The surface this nanobody covers is mostly helical, a patch of leucines and aromatic rings with lysines and acidic residues alongside. It belongs to UPF0122 protein FYJ58_10730, from Bacillota.

Target sequence: MNEIVELSLLFDFYGALLKEQKRQIFEDYVLNDLSLSEIASDRGISRQAVHDTVKRCRKELEEYEEKLSLIKKFQSVKQDVHEIQSIAASIKEHDEIDKIQRIVQLSNRILDEL

Starting nanobody: QLQLVESGGGLVQPGGSLRLSCEASGFTSSIIITAWYRQAPGKQRELVAFISSDGVADYADSVKGRFTISRDNAKNTVYLQMNSLRPEDTAIYYCAKIVAQPPGRMRTYWGKGTPVTVSS

In silico complex, binder last:
Amino acid sequence: MNEIVELSLLFDFYGALLKEQKRQIFEDYVLNDLSLSEIASDRGISRQAVHDTVKRCRKELEEYEEKLSLIKKFQSVKQDVHEIQSIAASIKEHDEIDKIQRIVQLSNRILDEL
Amino acid sequence: QLQLVESGGGLVQPGGSLRLSCEASGFTSSIIITAWYRQAPGKQRELVAFISSDGVADYADSVKGRFTISRDNAKNTVYLQMNSLRPEDTAIYYCAKIVAQPPGRMRTYWGKGTPVTVSS
């Protein structure tokens, strides 16, 4: 699993809860695909300071997930929907199709008699 | 129509109390998080407190122990009880609703803000 994908998911759910300055640094790293060195140069701070900020933001976002479980709930709902779709697709057995074809046949016979 | 209406702000002396209200209307999606932010003159907006739809609440360190966030689902309203107010609590307080929208995207809606002034 790609670290950037994990951080992007955390940011999508909880980024609004971060303080502005930290959020901007984290957004540059996660969404704007800037390296730690590029962010450091742009903001006039050390690469280590950027790394520490990203690490702190990740911890804060993970703590929000521990408290709120929004990502976990979202993923659980997606899994349940996926399973429902799979079960619905498996209902294409001959008996069900034959019943639908029979209804179509009867409907056409009634229309023709009318 | 989506509306967030803040109320309860005003002028209060240090040590006093205020209760802010955020009433939401027109929201058809579940509101995931209701949050209070504040913005003092010349400063950036900062998070004060939030409460989830499940009742999980948290606070900024600067207000912990003095402010309490709560909700009344019957009135579709979230409250911020502010006690032991200090001059540094002076700000415009904004209600925000953070709402899940398909497919798994979060969107924030902002109120117009209610001013709070703490001074003698």
């Amino acid at each position: 699993m790609n670290e950037i994908v994990e951080l992007s998911l955390l940011f999508d759910f909880y980024g609004a809860l971060l303080k502005e300055q930290k959020r901007q640094i984290f957004e540059d790293y996660v969404l704007n695909d800037l390296s730690l060195s590029e962010i450091a140069s742009d903001r006039g701070i050390s690469r280590q300071a950027v790394h520490d900020t990203v690490k702190r933001c990740r911890k804060e976002l993970e703590e929000y997930e521990e408290k709120l479980s929004l990502i976990k709930k979202f993923q659980s709902v997606k899994q349940d929907v996926h399973e429902i779709q799979s079960i619905a697709a498996s209902i294409k057995e001959h008996d069900e199709i034959d019943k639908i074809q029979r209804i179509v046949q009867l409907s056409n016979r009634i229309l023709d008699e009318l | 129509q989506l509306q967030l209406v803040e109320s309860g702000g005003g002028l209060v002396q240090p040590g006093g109390s205020l209760r802010l209200s955020c009433e939401a209307s027109g929201f058809t999606s579940s509101i995931i998080i209701t949050a209070w932010y504040r913005q003092a003159p010349g400063k950036q907006r900062e998070l004060v407190a939030f409460i989830s739809s499940d009742g999980v609440a948290d606070y900024a360190d600067s207000v912990k122990g003095r402010f309490t966030i709560s909700r009344d689902n019957a009135k579709n309203t979230v409250y911020l009880q502010m006690n032991s107010l200090r001059p540094e609590d002076t700000a415009i307080y904004y209600c925000a609703k953070i709402v899940a929208q398909p497919p798994g995207r979060m969107r924030t809606y902002w109120g117009k803000g209610t001013p709070v002034t703490v001074s003698s």

All structures are computed, and each swap's effect is read from a predicted interface score rather than measured. Numbering is sequential along each chain and follows no antibody scheme. Each variant is made from, and compared with, the working design, the best nanobody so far.

The first variant is p.Ile32Trp/p.Ser52Leu/p.Met106Tyr. Ile32 in CDR1 rests on target Leu70, Ser52 in CDR2 grazes target Leu68, and Met106 in CDR3 lies against target Asp12 and Phe13. The variant is far inferior by the score. It cannot be placed reliably on the target. Three larger side chains may crowd the interface, though none can be singled out.

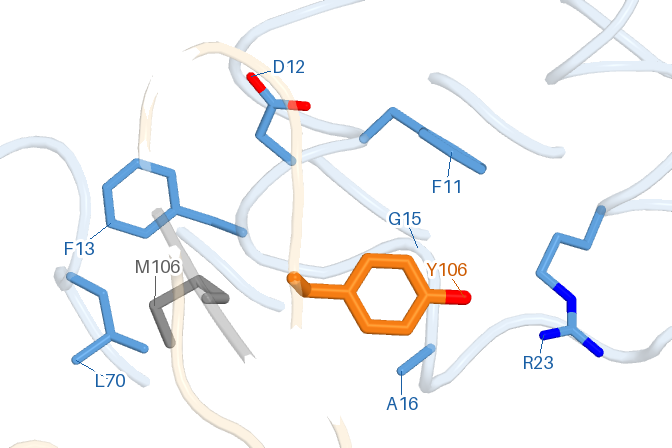
The p.Met106Tyr swap is overlaid on the earlier pose near target Asp12 and Phe13, with the old side chain gray, the new one orange and target residues blue. Dashes in these pictures mark polar contacts in a single prediction; only those that persist from model to model count as bonds in the text.

In CDR2, p.Phe50Ile/p.Ser53Pro replaces a ring lying against target Leu17, Tyr64 and Leu68, and a serine with no lasting contact. The pair is predicted to boost binding and becomes the working design. Ile50 keeps Leu17 and Tyr64, Pro53 reaches target Leu70, and binder Asp58 settles against target Lys67. The new nonpolar contact from proline may outweigh the one lost with Leu68.

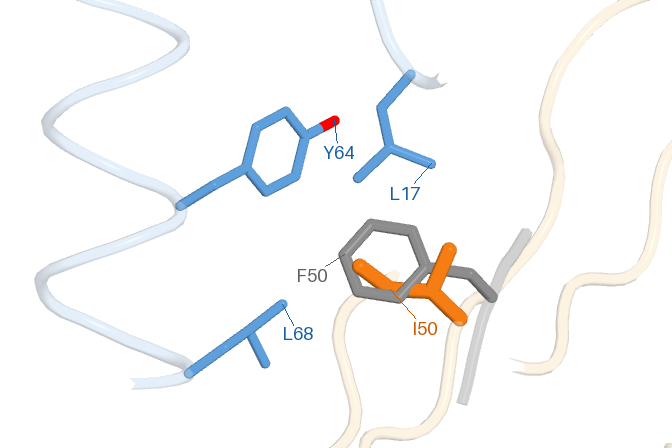
The p.Phe50Ile swap appears beside target Leu17, Tyr64 and Leu68.

Next comes p.Ile33Leu/p.Ser52Tyr/p.Pro102Arg. Ile33 in CDR1 meets target Tyr14 and Leu70, Ser52 brushes target Leu68, and Pro102 in CDR3 sits on target Phe13. Predicted binding diminishes sharply, and no dependable pose emerges. Tyrosine may be too large for its site, or arginine too polar for a place beside phenylalanine.

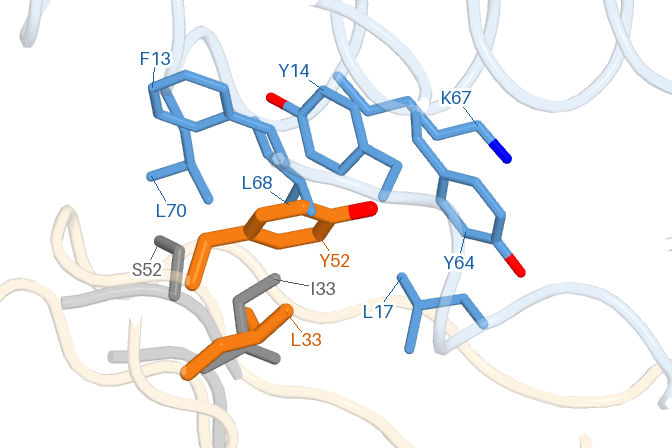
The p.Ile33Leu/p.Ser52Tyr swaps are overlaid on the earlier pose near target Tyr14, Leu68 and Leu70.

The variant p.Ile33Leu/p.Ile50Phe/p.Ile98Leu exchanges three isoleucines. On the target, Ile33 contacts Tyr14 and Leu70, Ile50 contacts Leu17 and Tyr64, and CDR3's Ile98 contacts Ala16. This combination is superior by the score and is carried forward. Leu33 trades Tyr14 for target Leu68, the restored Phe50 regains Leu68, and Leu98 adds Leu17. Binder Ile31, Gln44 and Ala100 also pick up target Lys73, Glu20 and Phe74, respectively. Together the swaps seem to fit the target's leucines more closely.

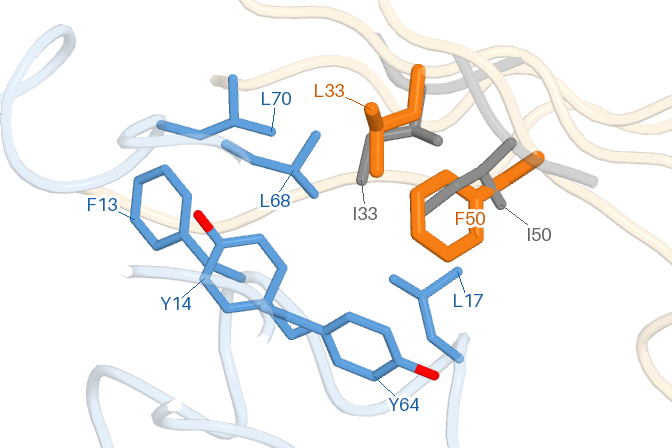
The p.Ile33Leu/p.Ile50Phe swaps are shown with target Leu17, Tyr64, Leu68 and Leu70.

On its own, p.Phe50Pro removes the ring that spans target Leu17, Tyr64 and Leu68. The result is far inferior by the score. Pro50 loses Tyr64, the nanobody shifts, and binder Ile31 leaves target Leu70, Lys73 and Phe74, although its neighbor Ile32 gains contacts. Proline is short and lacks a backbone NH, so it probably both underfills the site and disturbs the strand.

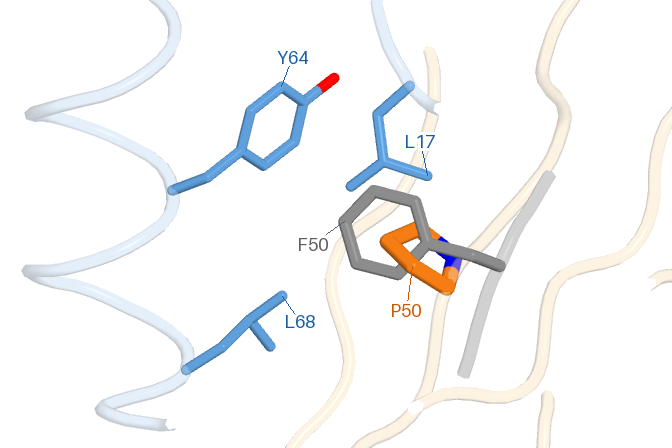
Target Leu17, Tyr64 and Leu68 are drawn around p.Phe50Pro.

In p.Ser52Ala/p.Asp54Asn/p.Thr108Pro, the old residues are only lightly involved. Ser52 skims target Leu68, Asp54 in CDR2 has no steady partner at this stage, and Thr108 in CDR3 skims target Ala16. These swaps are predicted to diminish binding. The new residues add little, while binder Asp58 loses its salt bridge to target Lys67 and binder Leu98 leaves target Leu17. The cost may therefore be indirect.

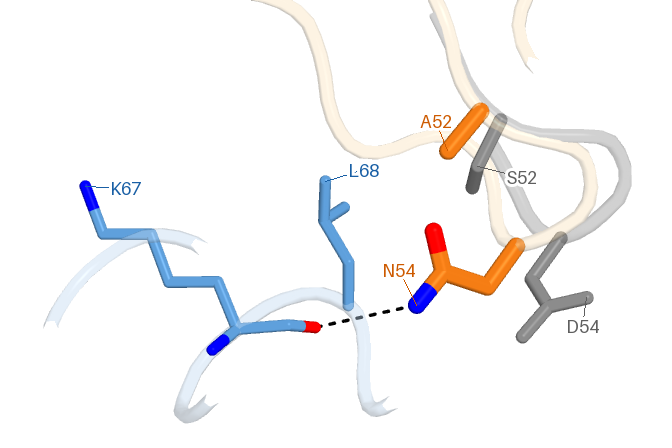
The p.Ser52Ala/p.Asp54Asn swaps appear with target Lys67 and Leu68.

With p.Leu33Val/p.Gln101Val/p.Gly104Leu, two loops change. Leu33 presses on target Leu68 and Leu70. In CDR3, Gln101 grazes target Phe74, and Gly104 grazes target Leu9, Asp12, Phe13 and Phe74. By the score, the variant is greatly inferior. Leu104 now lies against Leu9, Phe13 and Phe74, but Val101 adds nothing and Val33 hardly reaches its two leucines. Shortening residue 33, or giving up glycine's flexibility, may cost more than the added contacts repay.

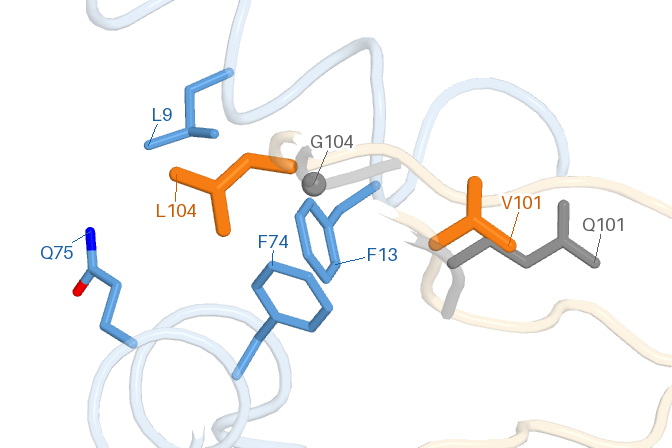
The p.Gln101Val/p.Gly104Leu swaps are shown near target Leu9, Phe13 and Phe74.

The single swap p.Leu98Tyr alters the CDR3 residue resting on target Ala16 and Leu17. It is predicted to diminish binding severely, leaving no trustworthy pose. A rigid, hydroxyl-bearing ring probably cannot fit where leucine meets the helix.

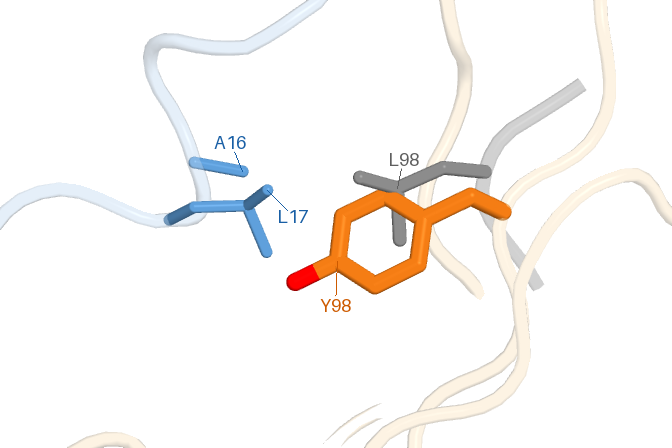
Target Ala16 and Leu17 are drawn beside p.Leu98Tyr.

In p.Leu33Val/p.Gly104Asn/p.Arg105Tyr, Leu33 starts against target Leu68 and Leu70, Gly104 skirts the area around target Phe13, and Arg105 in CDR3 leans on target Asp12. This variant is far inferior by the score, and its placement is too uncertain to read contacts from. Valine at 33 again coincides with the loss of Gly104, so either could be responsible, as could removing a positive charge near Asp12.

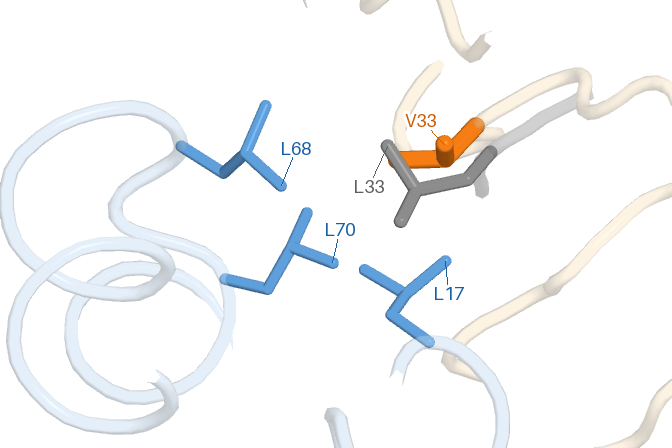
The p.Leu33Val swap appears with target Leu17, Leu68 and Leu70.

The pair p.Asp58Val/p.Met106Arg changes two charges. Asp58 in CDR2 forms a salt bridge with target Lys67, while Met106 covers target Phe13 and shares a backbone hydrogen bond with target Asp12. Modelled binding is greatly diminished. Arg106 makes a salt bridge to Asp12 and meets target Phe11, but leaves Phe13, and Val58 only grazes Lys67. The pose moves, shedding contacts with target Glu20, Lys73 and Phe74. The new ion pair apparently cannot make up for these losses.

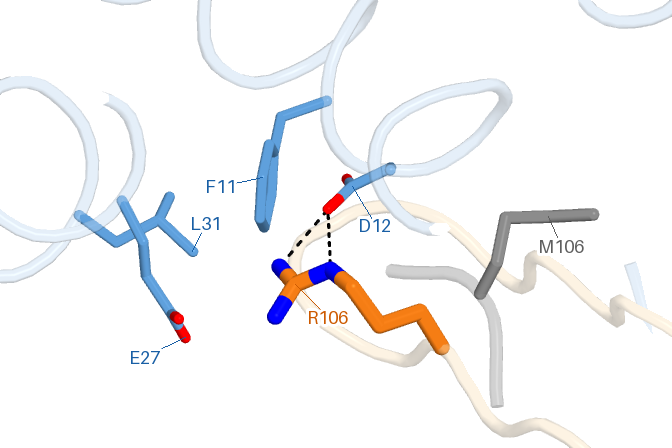
The p.Met106Arg swap is shown near target Phe11 and Asp12, with the old binder overlaid on the new pose.

In CDR1, p.Ser30Gly removes a side chain at the target's C terminus, where Ser30 hydrogen-bonds to the backbone of target Glu113 and Leu114 and nestles against the latter. The swap is inferior by the score. Gly30 retains only a faint touch on Leu114, although binder Arg105 gains a salt bridge to target Asp12. Serine's hydrogen bonds likely help secure this edge.

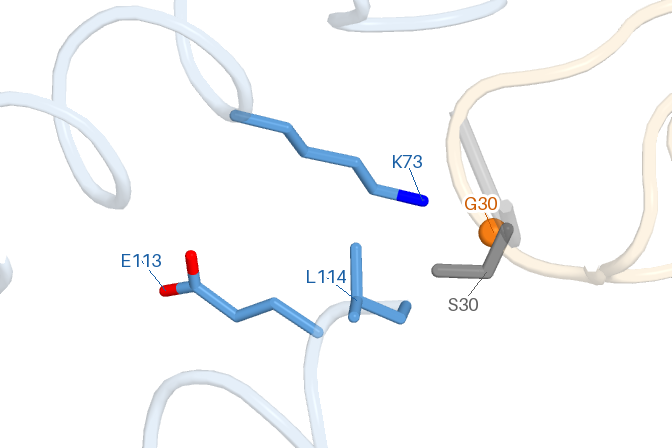
Target Lys73, Glu113 and Leu114 are drawn around p.Ser30Gly.

Nearby, p.Ile32Ser changes a residue with no stable target contact in the working design. It is predicted to boost binding and is kept. Ser32 just brushes target Leu70, and binder Leu98 loosens from target Leu17, so the contacts do not explain the gain. A small polar residue may simply suit the loop better.

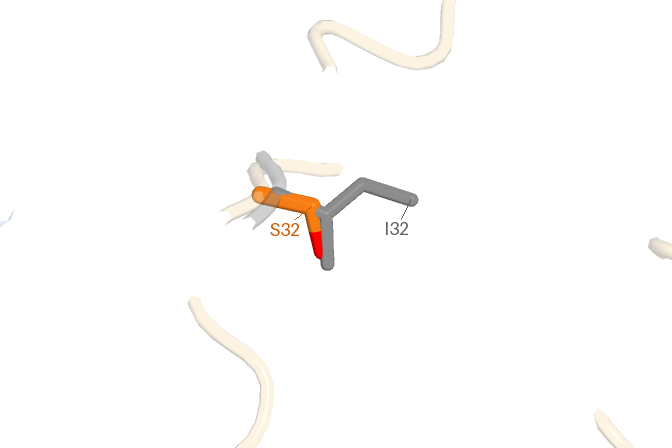
The p.Ile32Ser swap is shown with no target residue close enough to draw.

Back in CDR2, p.Phe50Tyr/p.Ser52Lys alters the ring on target Leu17, Tyr64 and Leu68, and the serine at the edge of Leu68. The score rates this variant far inferior. Lys52 hydrogen-bonds to the Leu68 backbone and reaches target Leu70, but Tyr50 loses Leu17. Binder Val56 also leaves Leu68, and the salt bridge from binder Asp54 to target Lys73 breaks. The hydroxyl may suit the nonpolar patch poorly, or lysine may displace its neighbors.

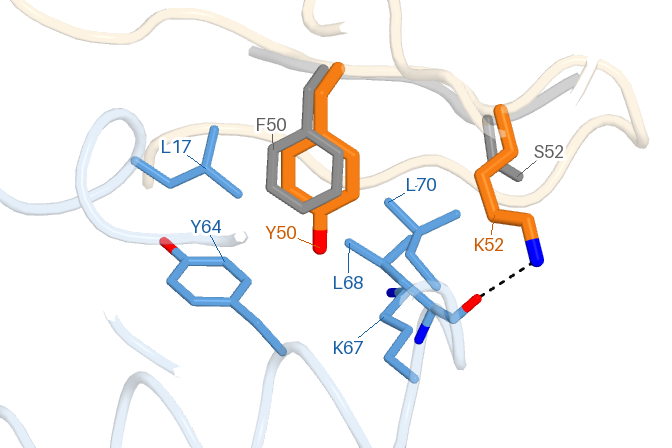
The p.Phe50Tyr/p.Ser52Lys swaps appear with target Leu17, Tyr64, Leu68 and Leu70.

The swap p.Pro103Ser replaces a CDR3 proline in glancing contact with target Phe74 and Lys78. Predicted binding is essentially unchanged, and the working design stays. Ser103 still grazes Phe74, though binder Ala100 slips off that ring. Position 103 seems to contribute little directly.

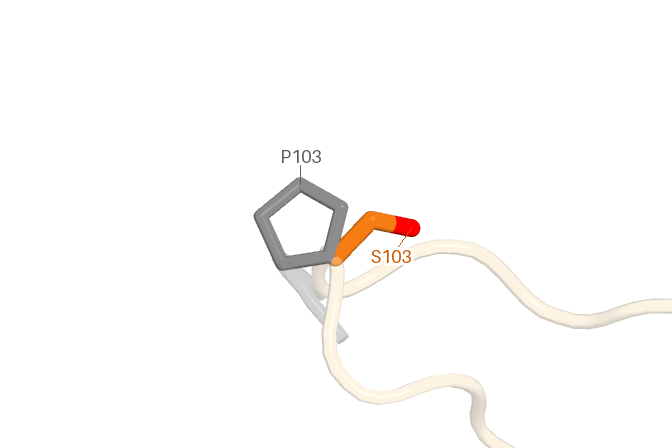
The p.Pro103Ser swap appears without target residues, none being near enough to draw.

Two acids enter with p.Ile31Asp/p.Val56Glu. Ile31 in CDR1 sits among target Leu70, Lys73 and Phe74, and Val56 in CDR2 rests on target Leu68. Binding is predicted to diminish steeply, and no reliable pose is found. Despite the lysines nearby, these sites are largely nonpolar, and stripping water from a carboxylate there is probably costly.

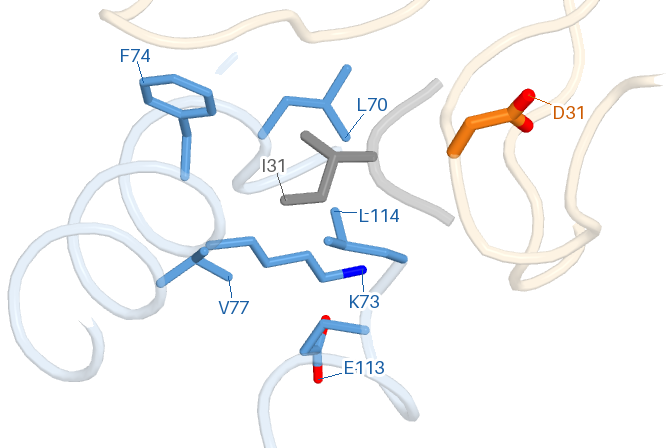
The p.Ile31Asp swap is overlaid on the earlier pose near target Leu70, Lys73 and Phe74.

The variant p.Ser30Ile/p.Leu33Phe/p.Gly104Thr enlarges three residues. Ser30 hydrogen-bonds to the backbone of target Glu113, Leu33 contacts target Leu17, Leu68 and Leu70, and Gly104 lies lightly around target Phe13. It proves far inferior by the score. Ile30 touches target Leu114 but makes no hydrogen bonds, Phe33 loses Leu68, and Thr104 finds no steady partner. Added bulk appears a poor substitute for the original fit.

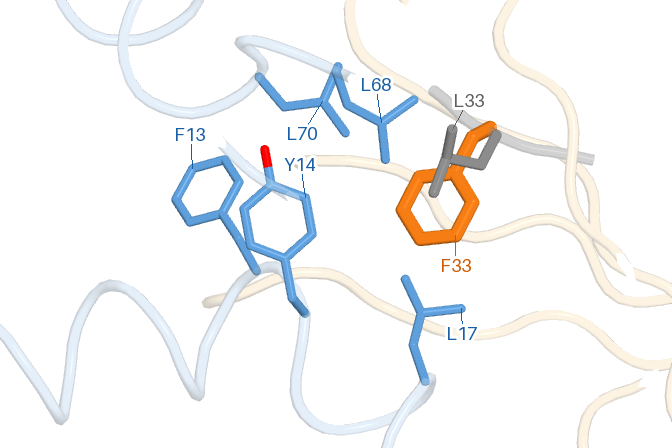
Target Leu17, Leu68 and Leu70 are among the residues drawn around p.Leu33Phe.

Aromatic rings arrive with p.Ile31Trp/p.Pro102Phe/p.Arg105His. Beforehand, Ile31 contacts target Leu70, Lys73 and Phe74, Pro102 grazes that same Phe74, and Arg105 lies against target Asp12. The set is predicted to diminish binding. Trp31 gives up Leu70 while reaching target Val77, Glu113 and Leu114, Phe102 meets Phe74, and His105 keeps Asp12. However, binder Ser30 loses a hydrogen bond to Glu113, and binder Leu33 and Ala100 leave target Leu17 and Phe13, respectively. The larger rings may win contacts at their neighbors' expense.

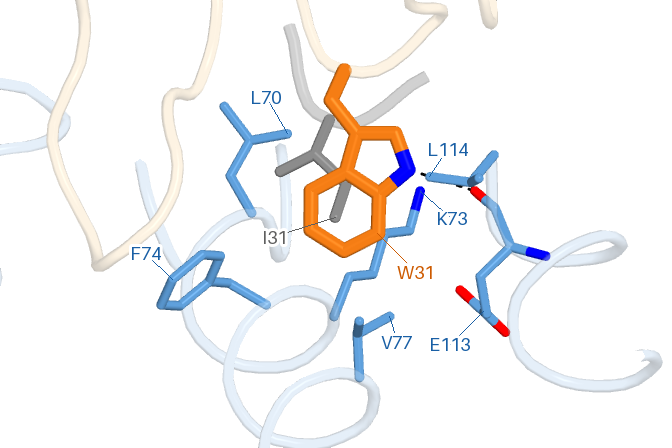
The p.Ile31Trp swap is shown with target Leu70, Lys73, Phe74, Val77, Glu113 and Leu114.

In p.Val56Ile/p.Pro103Asp, the valine starts on target Leu68 and the proline just reaches target Phe74 and Lys78. The variant is about level by the score and is not adopted. Ile56 adds target Lys67, Asp103 skims Phe74, and binder Ala100 loses its hold on that ring. Both sites seem to have some room for variation.

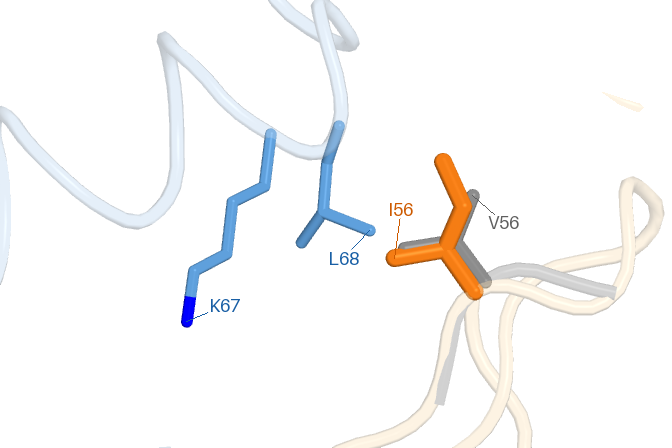
The p.Val56Ile swap appears beside target Lys67 and Leu68.

With p.Leu98Arg, a charge replaces a leucine that by now only brushes target Ala16 and Leu17. The swap is inferior by the score. Arg98 lies on Ala16 and hydrogen-bonds to the backbone of target Asp12. Binder Arg105 leaves Asp12, and binder Met106 exchanges its backbone-to-backbone bond there for other contacts with it. Flexible arginine may find room where tyrosine cannot, but seemingly by rearranging CDR3.

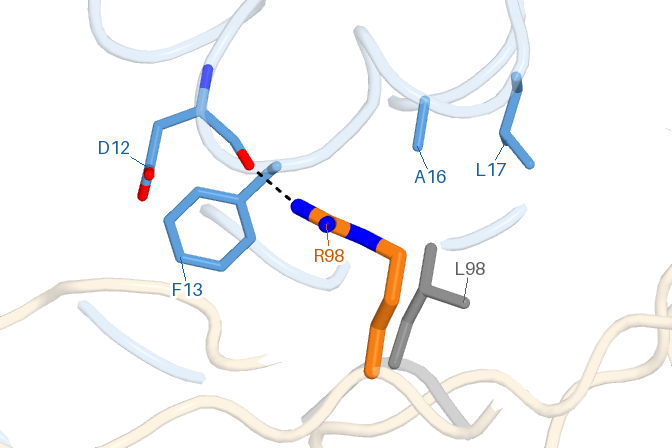
Target Asp12, Phe13, Ala16 and Leu17 are drawn around p.Leu98Arg.

The best design overall is p.Ile32Ser/p.Ile33Leu/p.Ser53Pro/p.Ile98Leu, with Phe50 as at the start. It is far superior to the starting nanobody by the score, and its interface is predicted with confidence.

Final nanobody: QLQLVESGGGLVQPGGSLRLSCEASGFTSSISLTAWYRQAPGKQRELVAFISPDGVADYADSVKGRFTISRDNAKNTVYLQMNSLRPEDTAIYYCAKLVAQPPGRMRTYWGKGTPVTVSS

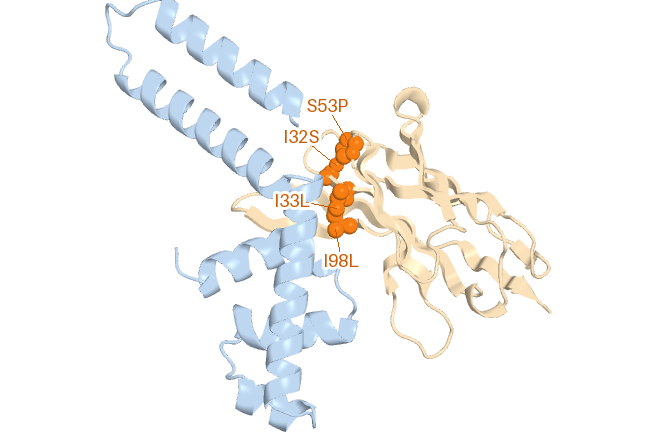
The whole final complex is shown with the target pale blue, the binder pale orange and the side chains that differ from the start as orange spheres.

For this target, the predictions favor closely fitted nonpolar side chains over its Leu17, Tyr64, Leu68, Leu70 and Phe74. The binder supplies isoleucine at 31, leucine at 33, phenylalanine at 50 and valine or isoleucine at 56, supported by framework Leu47 and by Ala100 against target Phe13 and Phe74. They also favor serine over isoleucine at 32, and leucine over tyrosine or arginine at 98. Pro53, Leu33 and Leu98 all enter alongside other swaps, so their separate gains are unknown.

Around that center, the favored design keeps its polar links. Binder Ser30 bonds to the target's C-terminal backbone and framework Tyr37 to the backbone of target Ala16. Binder Asp54 and Asp58 pair with target Lys73 and Lys67, while binder Arg105 and Met106 hold the region of target Asp12 and Phe13. Binder position 103 tolerates serine or aspartate.

The predictions disfavor proline at binder position 50 and glycine at 30. Less certainly, since the evidence comes from combined swaps, they disfavor bulk at 52, acids at 31 and 56, valine or phenylalanine at 33, and replacing Gly104. Throughout, they tend to favor preserving the existing fit over adding a contact that displaces others.